A glutamine on a helix of the target sits at the centre of this site, within reach of all three CDRs of the starting nanobody. The target is ribosome hibernation promoting factor from Phycisphaerae, and the binder is a 123-residue VHH. All structures and binding effects here are computed predictions, not measurements.

Target sequence: MQIIVTGRHVELTDAIEQYAIKRCDHLEKYREHLQSIEVVLDKAKIEFDVEVKIDVPHHSMFVGRAAHEDLYAGIDQAIDKVDRQLHDWKEKLQSHK

Starting nanobody: QVQLVETGGGLVQPGGSLRLSCTASGFTFGDYIMNWVRQAPGKGLEWLSRIFGGLGYKKYADSVKGRFTISRDNAKNTLYLQMNSLQPDDTAVYFCAREAPILPGTEPYLDSWGQGTQVTVSS

Computed backbone of the complex, before any changes:
Amino acid sequence: MQIIVTGRHVELTDAIEQYAIKRCDHLEKYREHLQSIEVVLDKAKIEFDVEVKIDVPHHSMFVGRAAHEDLYAGIDQAIDKVDRQLHDWKEKLQSHK
Amino acid sequence: QVQLVETGGGLVQPGGSLRLSCTASGFTFGDYIMNWVRQAPGKGLEWLSRIFGGLGYKKYADSVKGRFTISRDNAKNTLYLQMNSLQPDDTAVYFCAREAPILPGTEPYLDSWGQGTQVTVSS
């Protein structure tokens, strides 16, 4: 399983990279399903745009997006969004017709 | 009282291999990023590798990438460094180090260190 952190118009410091990767550990409960996690960090005028993309084999990509003036809060929100998507998807898998 | 104890150092011939172990106590091992750092004679500290607790994401310094493998066993509170293709310039004291908890906007630093284990590579 691969984790990639990318900065567009954001300097990717060790502090930022480590925080993003540590927050991805929140997704450990889905580990058996995950092929890769990509965190894309970008800056617009006054807000940071955070996009978290989750590659799951044989499924369309899960995507969580957040915009926030605080980059770390943006990371938290984007991760929480993909966590909810993965949770709902896993519940659906376990709920047979 | 955080304690980190390195073992597995020794004398090895060029091209040889060693596996270092670091046994941790006094904290929840699985919650922390763990690091290997070395200090060659008369030189400063060199960061080698780190490993995250959750998904086990790993990073390596360019100088050891492809030759060294970091791993951990959270059930045994143990950090490992598998070192292959050792050369004389890998001779150093190797330290296990715990990274301070990650807080937003803080730079990473190592807050706890072991005493180190000597690795000597010579013919």
């Amino acid at each position: 399983m691969q984790i990639i952190v990318t900065g567009r118009h954001v300097e990717l410091t060790d502090a930022i990279e480590q925080y993003a990767i540590k927050r991805c550990d929140h997704l450990e409960k889905y580990r058996e399903h995950l092929q890769s996690i990509e965190v894309v960090l970008d800056k617009a005028k006054i807000e940071f745009d955070v996009e978290v993309k989750i590659d799951v084999p044989h499924h369309s990509m899960f995507v969580g997006r957040a915009a926030h003036e605080d980059l770390y809060a943006g990371i938290d929100q984007a991760i929480d969004k993909v966590d909810r998507q993965l949770h709902d998807w896993k519940e659906k898998l376990q709920s047979h017709k | 009282q955080v304690q980190l104890v390195e073992t597995g150092g020794g004398l090895v011939q060029p091209g040889g291999s060693l596996r270092l172990s670091c046994t941790a106590s006094g904290f929840t091992f699985g919650d922390y990023i763990m690091n290997w750092v070395r200090q060659a004679p008369g030189k400063g500290l060199e960061w080698l590798s780190r490993i995250f607790g959750g998904l086990g994401y790993k990073k390596y310094a360019d100088s050891v990438k492809g030759r060294f493998t970091i791993s951990r066993d959270n059930a045994k509170n143990t950090l490992y460094l598998q070192m292959n293709s050792l050369q004389p310039d890998d001779t150093a004291v190797y330290f296990c180090a715990r990274e301070a908890p990650i807080l937003p906007g803080t730079e990473p630093y190592l807050d706890s260190w072991g005493q180190g284990t000597q690795v000597t590579v010579s013919s």

Numbering runs sequentially along each chain, not by an antibody scheme. That central glutamine is target Gln18. Each trial is compared with the reference, meaning the best design so far.

## Trial 1: glycine 56 to arginine

Binder Gly56, in CDR2, only grazes target Arg31. Should it become arginine, predicted recognition deteriorates sharply, and no reliable complex emerges. A long, positive side chain beside Arg31 may bring both crowding and repulsion.

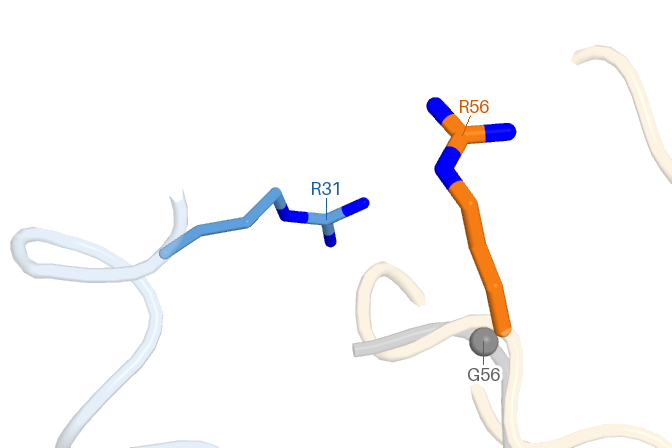
Glycine 56 to arginine, overlaid on the reference pose near target Arg31, with the old residue gray, the new one orange and target residues blue. In every panel, a dashed line is a polar contact in that particular model; the discussion ignores those that don't recur across predictions.

## Trial 2: proline 104 to tryptophan

Binder Pro104, in CDR3, rests against target Tyr19 and Tyr72. With tryptophan here, modelled binding worsens greatly. The nanobody has no dependable placement, possibly because a compact ring suits these tyrosines and also holds the loop in shape.

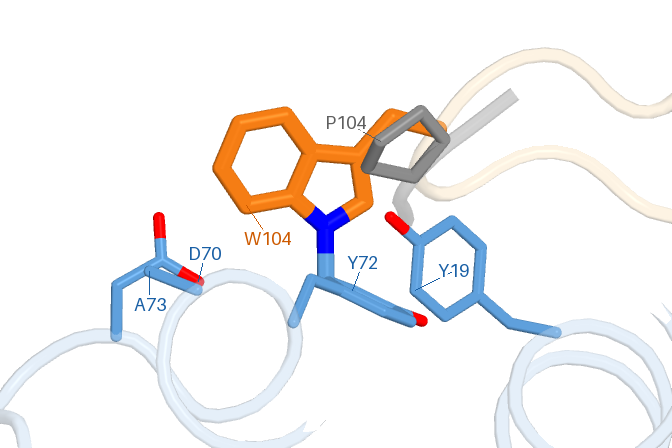
Proline 104 to tryptophan, with target Tyr19, Asp70, Tyr72 and Ala73.

## Trial 3: tyrosine 57 to histidine

Binder Tyr57, in CDR2, lies against target Ile3 and Ile21. The verdict on histidine: predicted affinity improves, and this variant becomes the reference. His57 touches the same isoleucines, so the contacts do not explain the gain. A smaller ring may simply fit more comfortably.

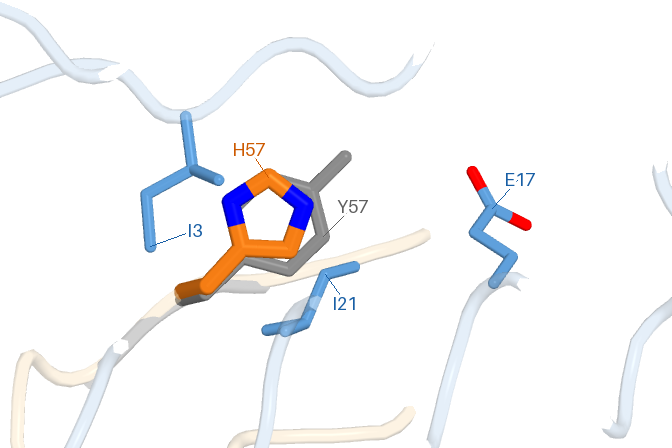
Tyrosine 57 to histidine, with target Ile3, Glu17 and Ile21.

## Trial 4: lysine 59 to tyrosine

Binder Lys59, in CDR2, forms a salt bridge with target Glu17. If it is mutated to tyrosine, the nanobody is expected to bind far less strongly. No convincing bound structure results, plausibly because a neutral ring cannot replace the charge pairing.

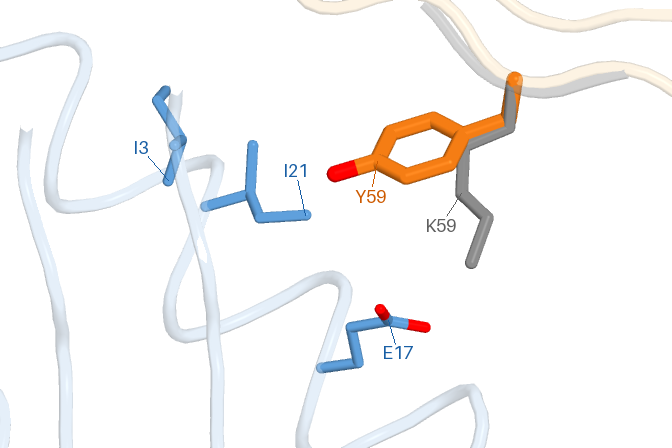
Lysine 59 to tyrosine, overlaid on the reference pose, with target Ile3, Glu17 and Ile21.

## Trial 5: leucine 55 to methionine

Binder Leu55, in CDR2, nestles among target Met1, Ile3, Cys24, Asp25, Glu28 and Arg31, and its backbone hydrogen-bonds to Asp25. Were it methionine, the predicted result would be weaker binding.

Met55 keeps the hydrogen bond and the packing against Met1 and Glu28, but trades the rest for target Leu27 and Ile37. The unbranched chain seems to reach farther while filling the original pocket less well.

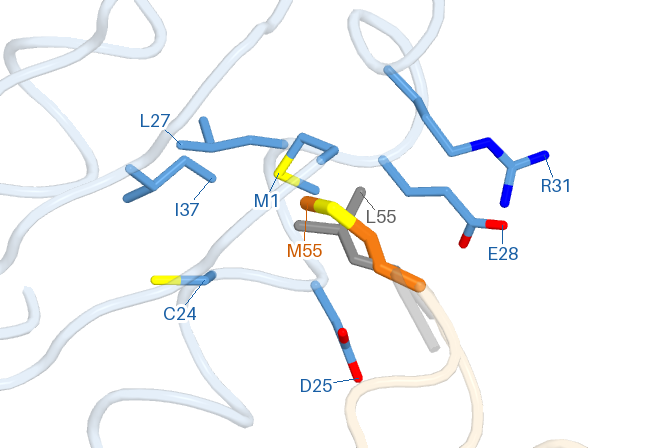
Leucine 55 to methionine, with target Met1, Cys24, Asp25, Leu27, Glu28, Arg31 and Ile37.

## Trial 6: leucine 55 to isoleucine

The reference still has Leu55 in the pocket by target Met1, Ile3 and Cys24. Should isoleucine replace it, computed recognition falls steeply, leaving no trustworthy pose. These residues are isomers, so shape is the likely issue: branching next to the backbone may crowd the loop where it meets target Asp25.

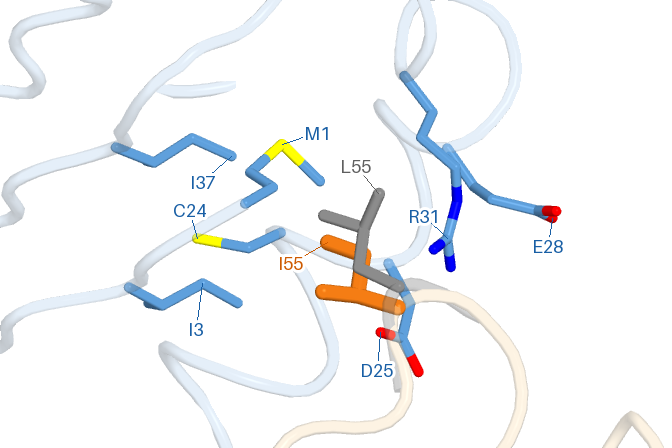
Leucine 55 to isoleucine, with target Met1, Ile3, Cys24, Asp25, Glu28, Arg31 and Ile37.

## Trial 7: leucine 55 to tyrosine

Next is an aromatic replacement for binder Leu55, which spans target Ile3 on a strand and Cys24 on a helix. Predicted binding worsens severely, and the complex is left uncertain. A rigid ring with a hydroxyl is probably too much for this pocket.

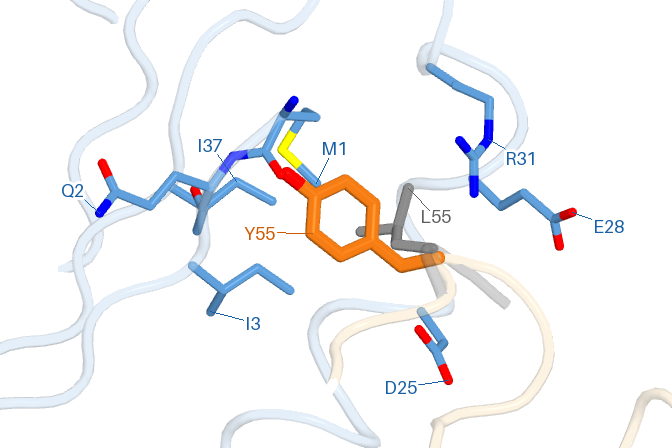
Leucine 55 to tyrosine, overlaid on the reference pose, with target Met1, Ile3, Asp25, Glu28 and Arg31.

## Trial 8: proline 104 to aspartate

Binder Pro104 offers a nonpolar ring to target Tyr19 and Tyr72. The standing of aspartate: predicted affinity is far below the reference, with no settled binding mode. A carboxylate is costly to shield from water and is probably a poor partner for these aromatic rings.

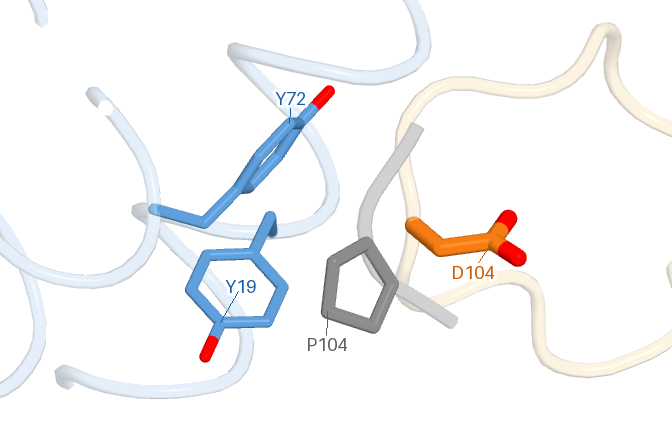
Proline 104 to aspartate, with target Tyr19 and Tyr72.

## Trial 9: histidine 57 to serine

Binder His57, carried forward from trial 3, covers target Ile3 and Ile21. If it is shortened to serine, the nanobody is predicted to bind much less strongly and cannot be placed reliably. Smaller is therefore not always better here, and a ring may be needed to reach the isoleucines.

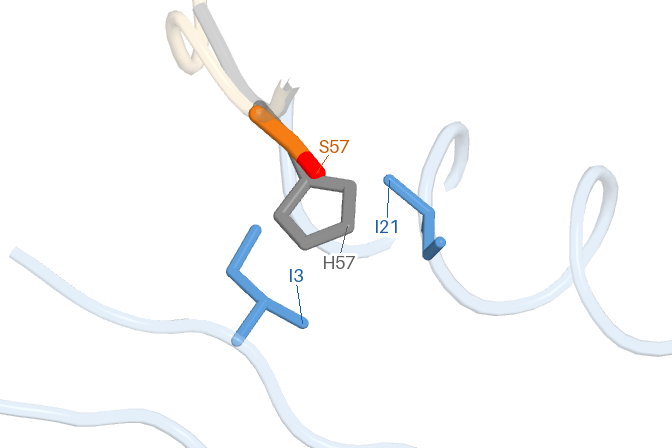
Histidine 57 to serine, overlaid on the reference pose, with target Ile3 and Ile21.

## Trial 10: isoleucine 102 to glutamine

Binder Ile102, in CDR3, sits against target Gln18, Tyr19 and Lys22. Were glutamine to take its place, modelled binding would decline.

Gln102 retains Tyr19 and hydrogen-bonds to the backbone of target Ala15, while binder Arg50 gains a hydrogen bond to Gln18. However, binder Gly105 loses its backbone hydrogen bond to target Tyr72, and binder Pro108 leaves target Asp14. The new polar contacts apparently do not repay these losses and the reduced packing at 102.

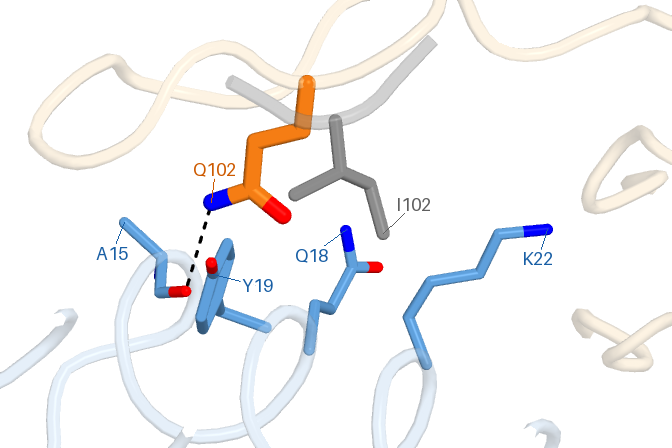
Isoleucine 102 to glutamine, with target Ala15, Gln18, Tyr19 and Lys22.

## Trial 11: proline 104 to methionine

Binder Pro104 remains against target Tyr19 and Tyr72. Should methionine be substituted, predicted recognition deteriorates badly, with no credible complex to inspect. Aromatic, charged and flexible nonpolar replacements all fare poorly, which suggests that proline's shape and backbone restraint matter beyond hydrophobicity.

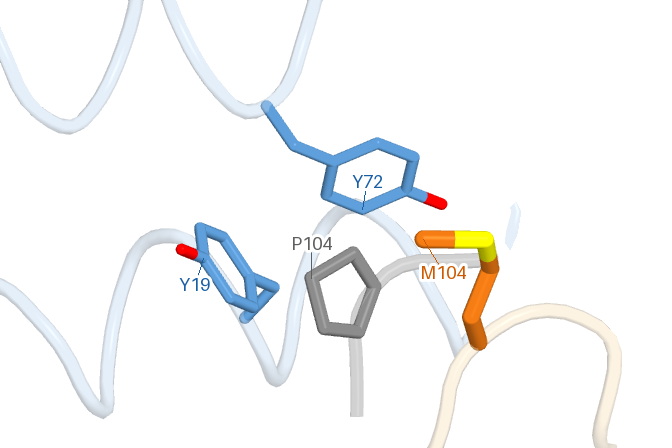
Proline 104 to methionine, overlaid on the reference pose, with target Tyr19 and Tyr72.

## Trial 12: glycine 54 to tyrosine

Binder Gly54, in CDR2, makes backbone hydrogen bonds to target Asp25 and Arg31. The computed consequence of tyrosine is much worse binding, without a well-defined interface. Those bonds may depend on the close approach and backbone freedom that glycine allows.

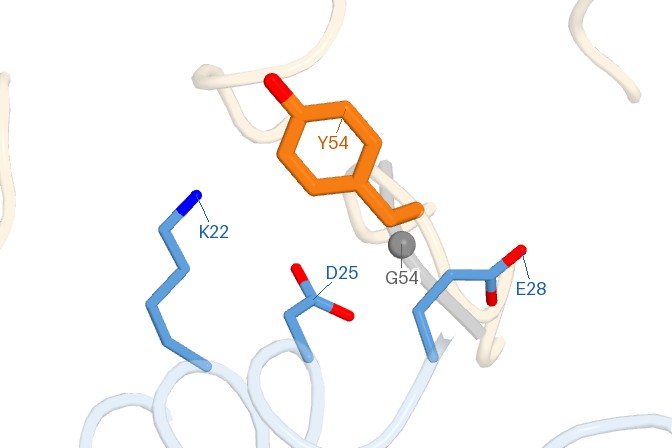
Glycine 54 to tyrosine, with target Lys22, Asp25 and Glu28.

## Trial 13: phenylalanine 52 to serine

Binder Phe52, in CDR2, leans on target Gln18 and Ile21. The status of serine: predicted affinity is diminished against the reference.

Ser52 only brushes target Ile21 and Asp25. Binder Lys59 gains a salt bridge to target Asp14, but binder Ile102 stops packing against target Lys22, and binder Gly105 loses its bond to target Tyr72. Removing the ring probably leaves a gap and shifts the surrounding interface.

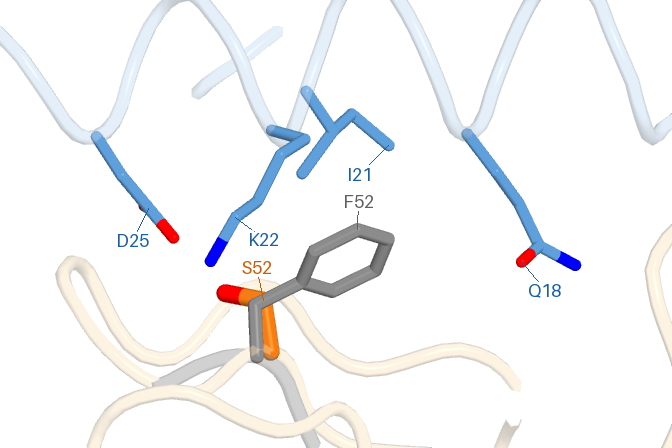
Phenylalanine 52 to serine, with target Gln18, Ile21, Lys22 and Asp25.

## Trial 14: isoleucine 33 to phenylalanine

Binder Ile33, in CDR1, scarcely reaches target Gln18. If it becomes phenylalanine, the nanobody is expected to bind more strongly, and Phe33 joins His57 in the reference.

The ring packs against target Gln18 and Ile21, likely filling space that isoleucine leaves open. Binder Phe52 shifts from Gln18 to target Asp25, and binder Ile102 gains a backbone hydrogen bond to target Lys22 as binder Asp31 loses its own. Binder His57 also gives up target Ile3, so the gain may reflect the whole rearrangement.

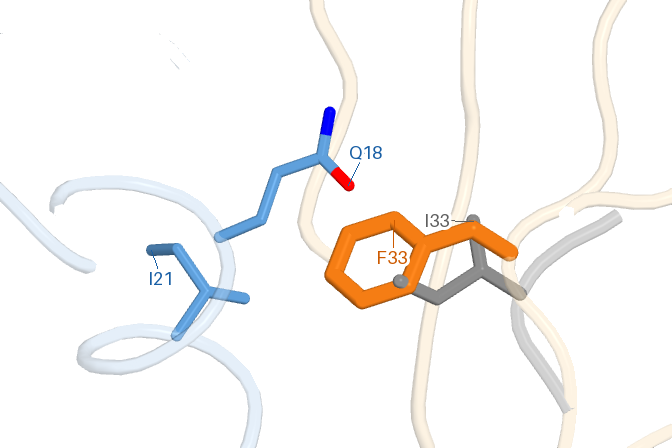
Isoleucine 33 to phenylalanine, with target Gln18 and Ile21.

## Trial 15: phenylalanine 33 to histidine

Binder Phe33 now covers target Gln18 and Ile21. Were it histidine, the result would be a large predicted loss of binding, with no clear bound arrangement. A smaller, more polar ring seems inadequate here, although it suits position 57.

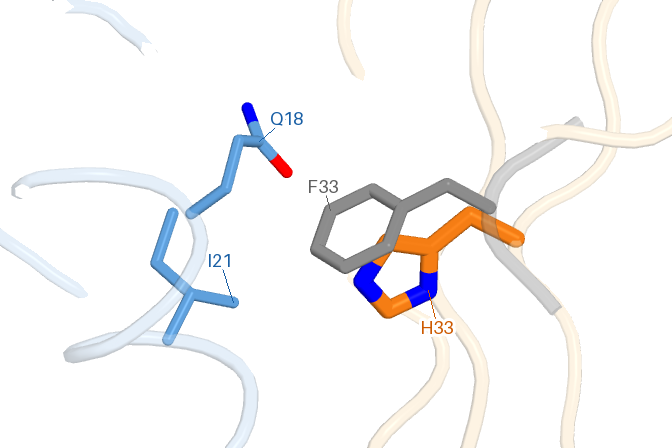
Phenylalanine 33 to histidine, with target Gln18 and Ile21.

## Trial 16: phenylalanine 52 to glutamate

In this reference, binder Phe52 lies along target Ile21, Lys22 and Asp25. Should glutamate replace it, modelled recognition drops sharply and the pose becomes unreliable. Lost aromatic packing and repulsion from Asp25 could outweigh any attraction to Lys22.

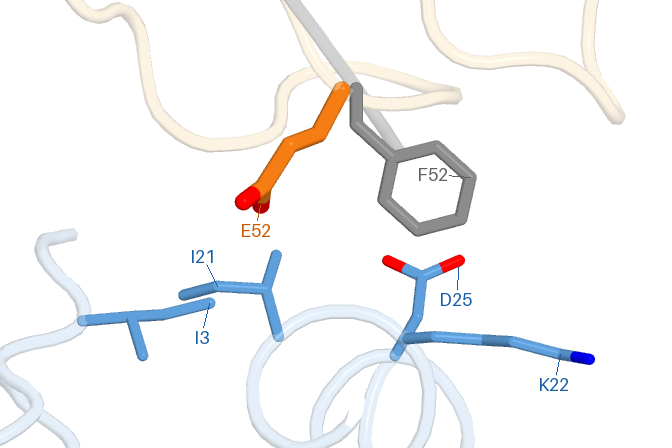
Phenylalanine 52 to glutamate, overlaid on the reference pose, with target Ile3, Ile21, Lys22 and Asp25.

## Trial 17: phenylalanine 33 to serine

Here serine replaces binder Phe33, which contacts target Gln18 and Ile21. Predicted binding worsens greatly.

Ser33 makes no lasting contact with the target. Binder Phe52 returns to Gln18, leaving target Lys22 and Asp25, and binder Gly54 loses its bond to Asp25. Binder His57 regains target Ile3 and binder Leu55 adds a backbone hydrogen bond to target Arg31, but these apparently cannot make up for the missing ring.

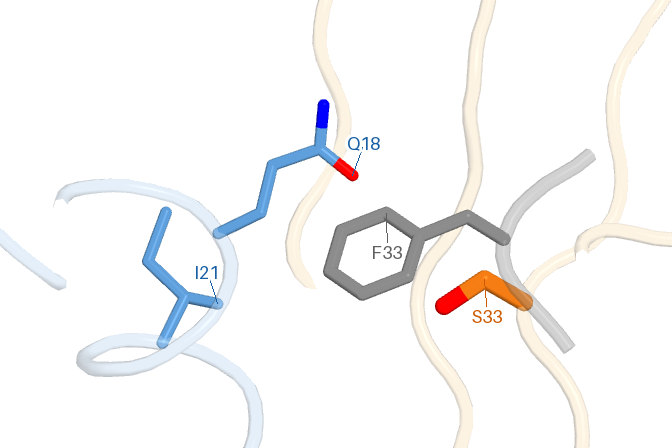
Phenylalanine 33 to serine, with target Gln18 and Ile21.

## Trial 18: glutamate 99 to asparagine

Binder Glu99, in CDR3, hydrogen-bonds to target Gln18 in the starting design but only skims it in the reference. The verdict on asparagine: predicted affinity improves, and the mutation is kept. Asn99 hydrogen-bonds to Gln18. Its shorter, neutral amide may fit better while avoiding a partly buried charge.

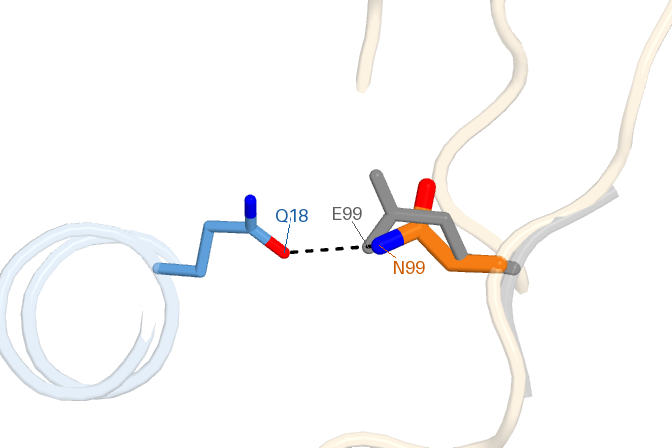
Glutamate 99 to asparagine, with target Gln18.

The best design overall combines tyrosine 57 to histidine, isoleucine 33 to phenylalanine and glutamate 99 to asparagine. Its predicted binding is far better than that of the start, and its interface is modelled with confidence.

Final nanobody: QVQLVETGGGLVQPGGSLRLSCTASGFTFGDYFMNWVRQAPGKGLEWLSRIFGGLGHKKYADSVKGRFTISRDNAKNTLYLQMNSLQPDDTAVYFCARNAPILPGTEPYLDSWGQGTQVTVSS

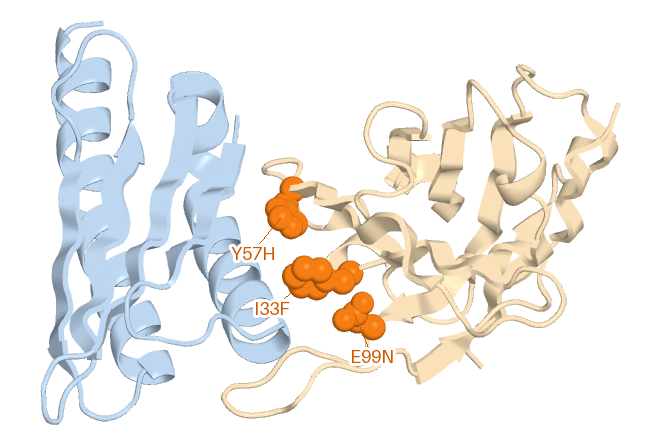
The whole final complex, with the target pale blue, the binder pale orange and side chains that differ from the start as orange spheres.

So what does this target want? Around target Gln18 and Ile21, the predictions favor rings on the binder: phenylalanine at 33 and histidine at 57, with Phe52 alongside on target Lys22 and Asp25. They also favor a neutral amide at binder 99 to hydrogen-bond with Gln18, and a positive lysine at 59 opposite target Glu17.

Elsewhere they favor a close match in shape. That means binder Leu55 in the pocket by target Met1, Ile3 and Cys24, flanked by glycines 54 and 56. In CDR3, it means nonpolar Ile102 against the helix and Pro104 against target Tyr19 and Tyr72. The mutations to avoid, going by these predictions, add bulk at those glycines, put small or polar residues at 33 or 52, remove the ring at 57 or the charge at 59, make 102 polar, or replace Leu55 or Pro104, even with another hydrophobic residue.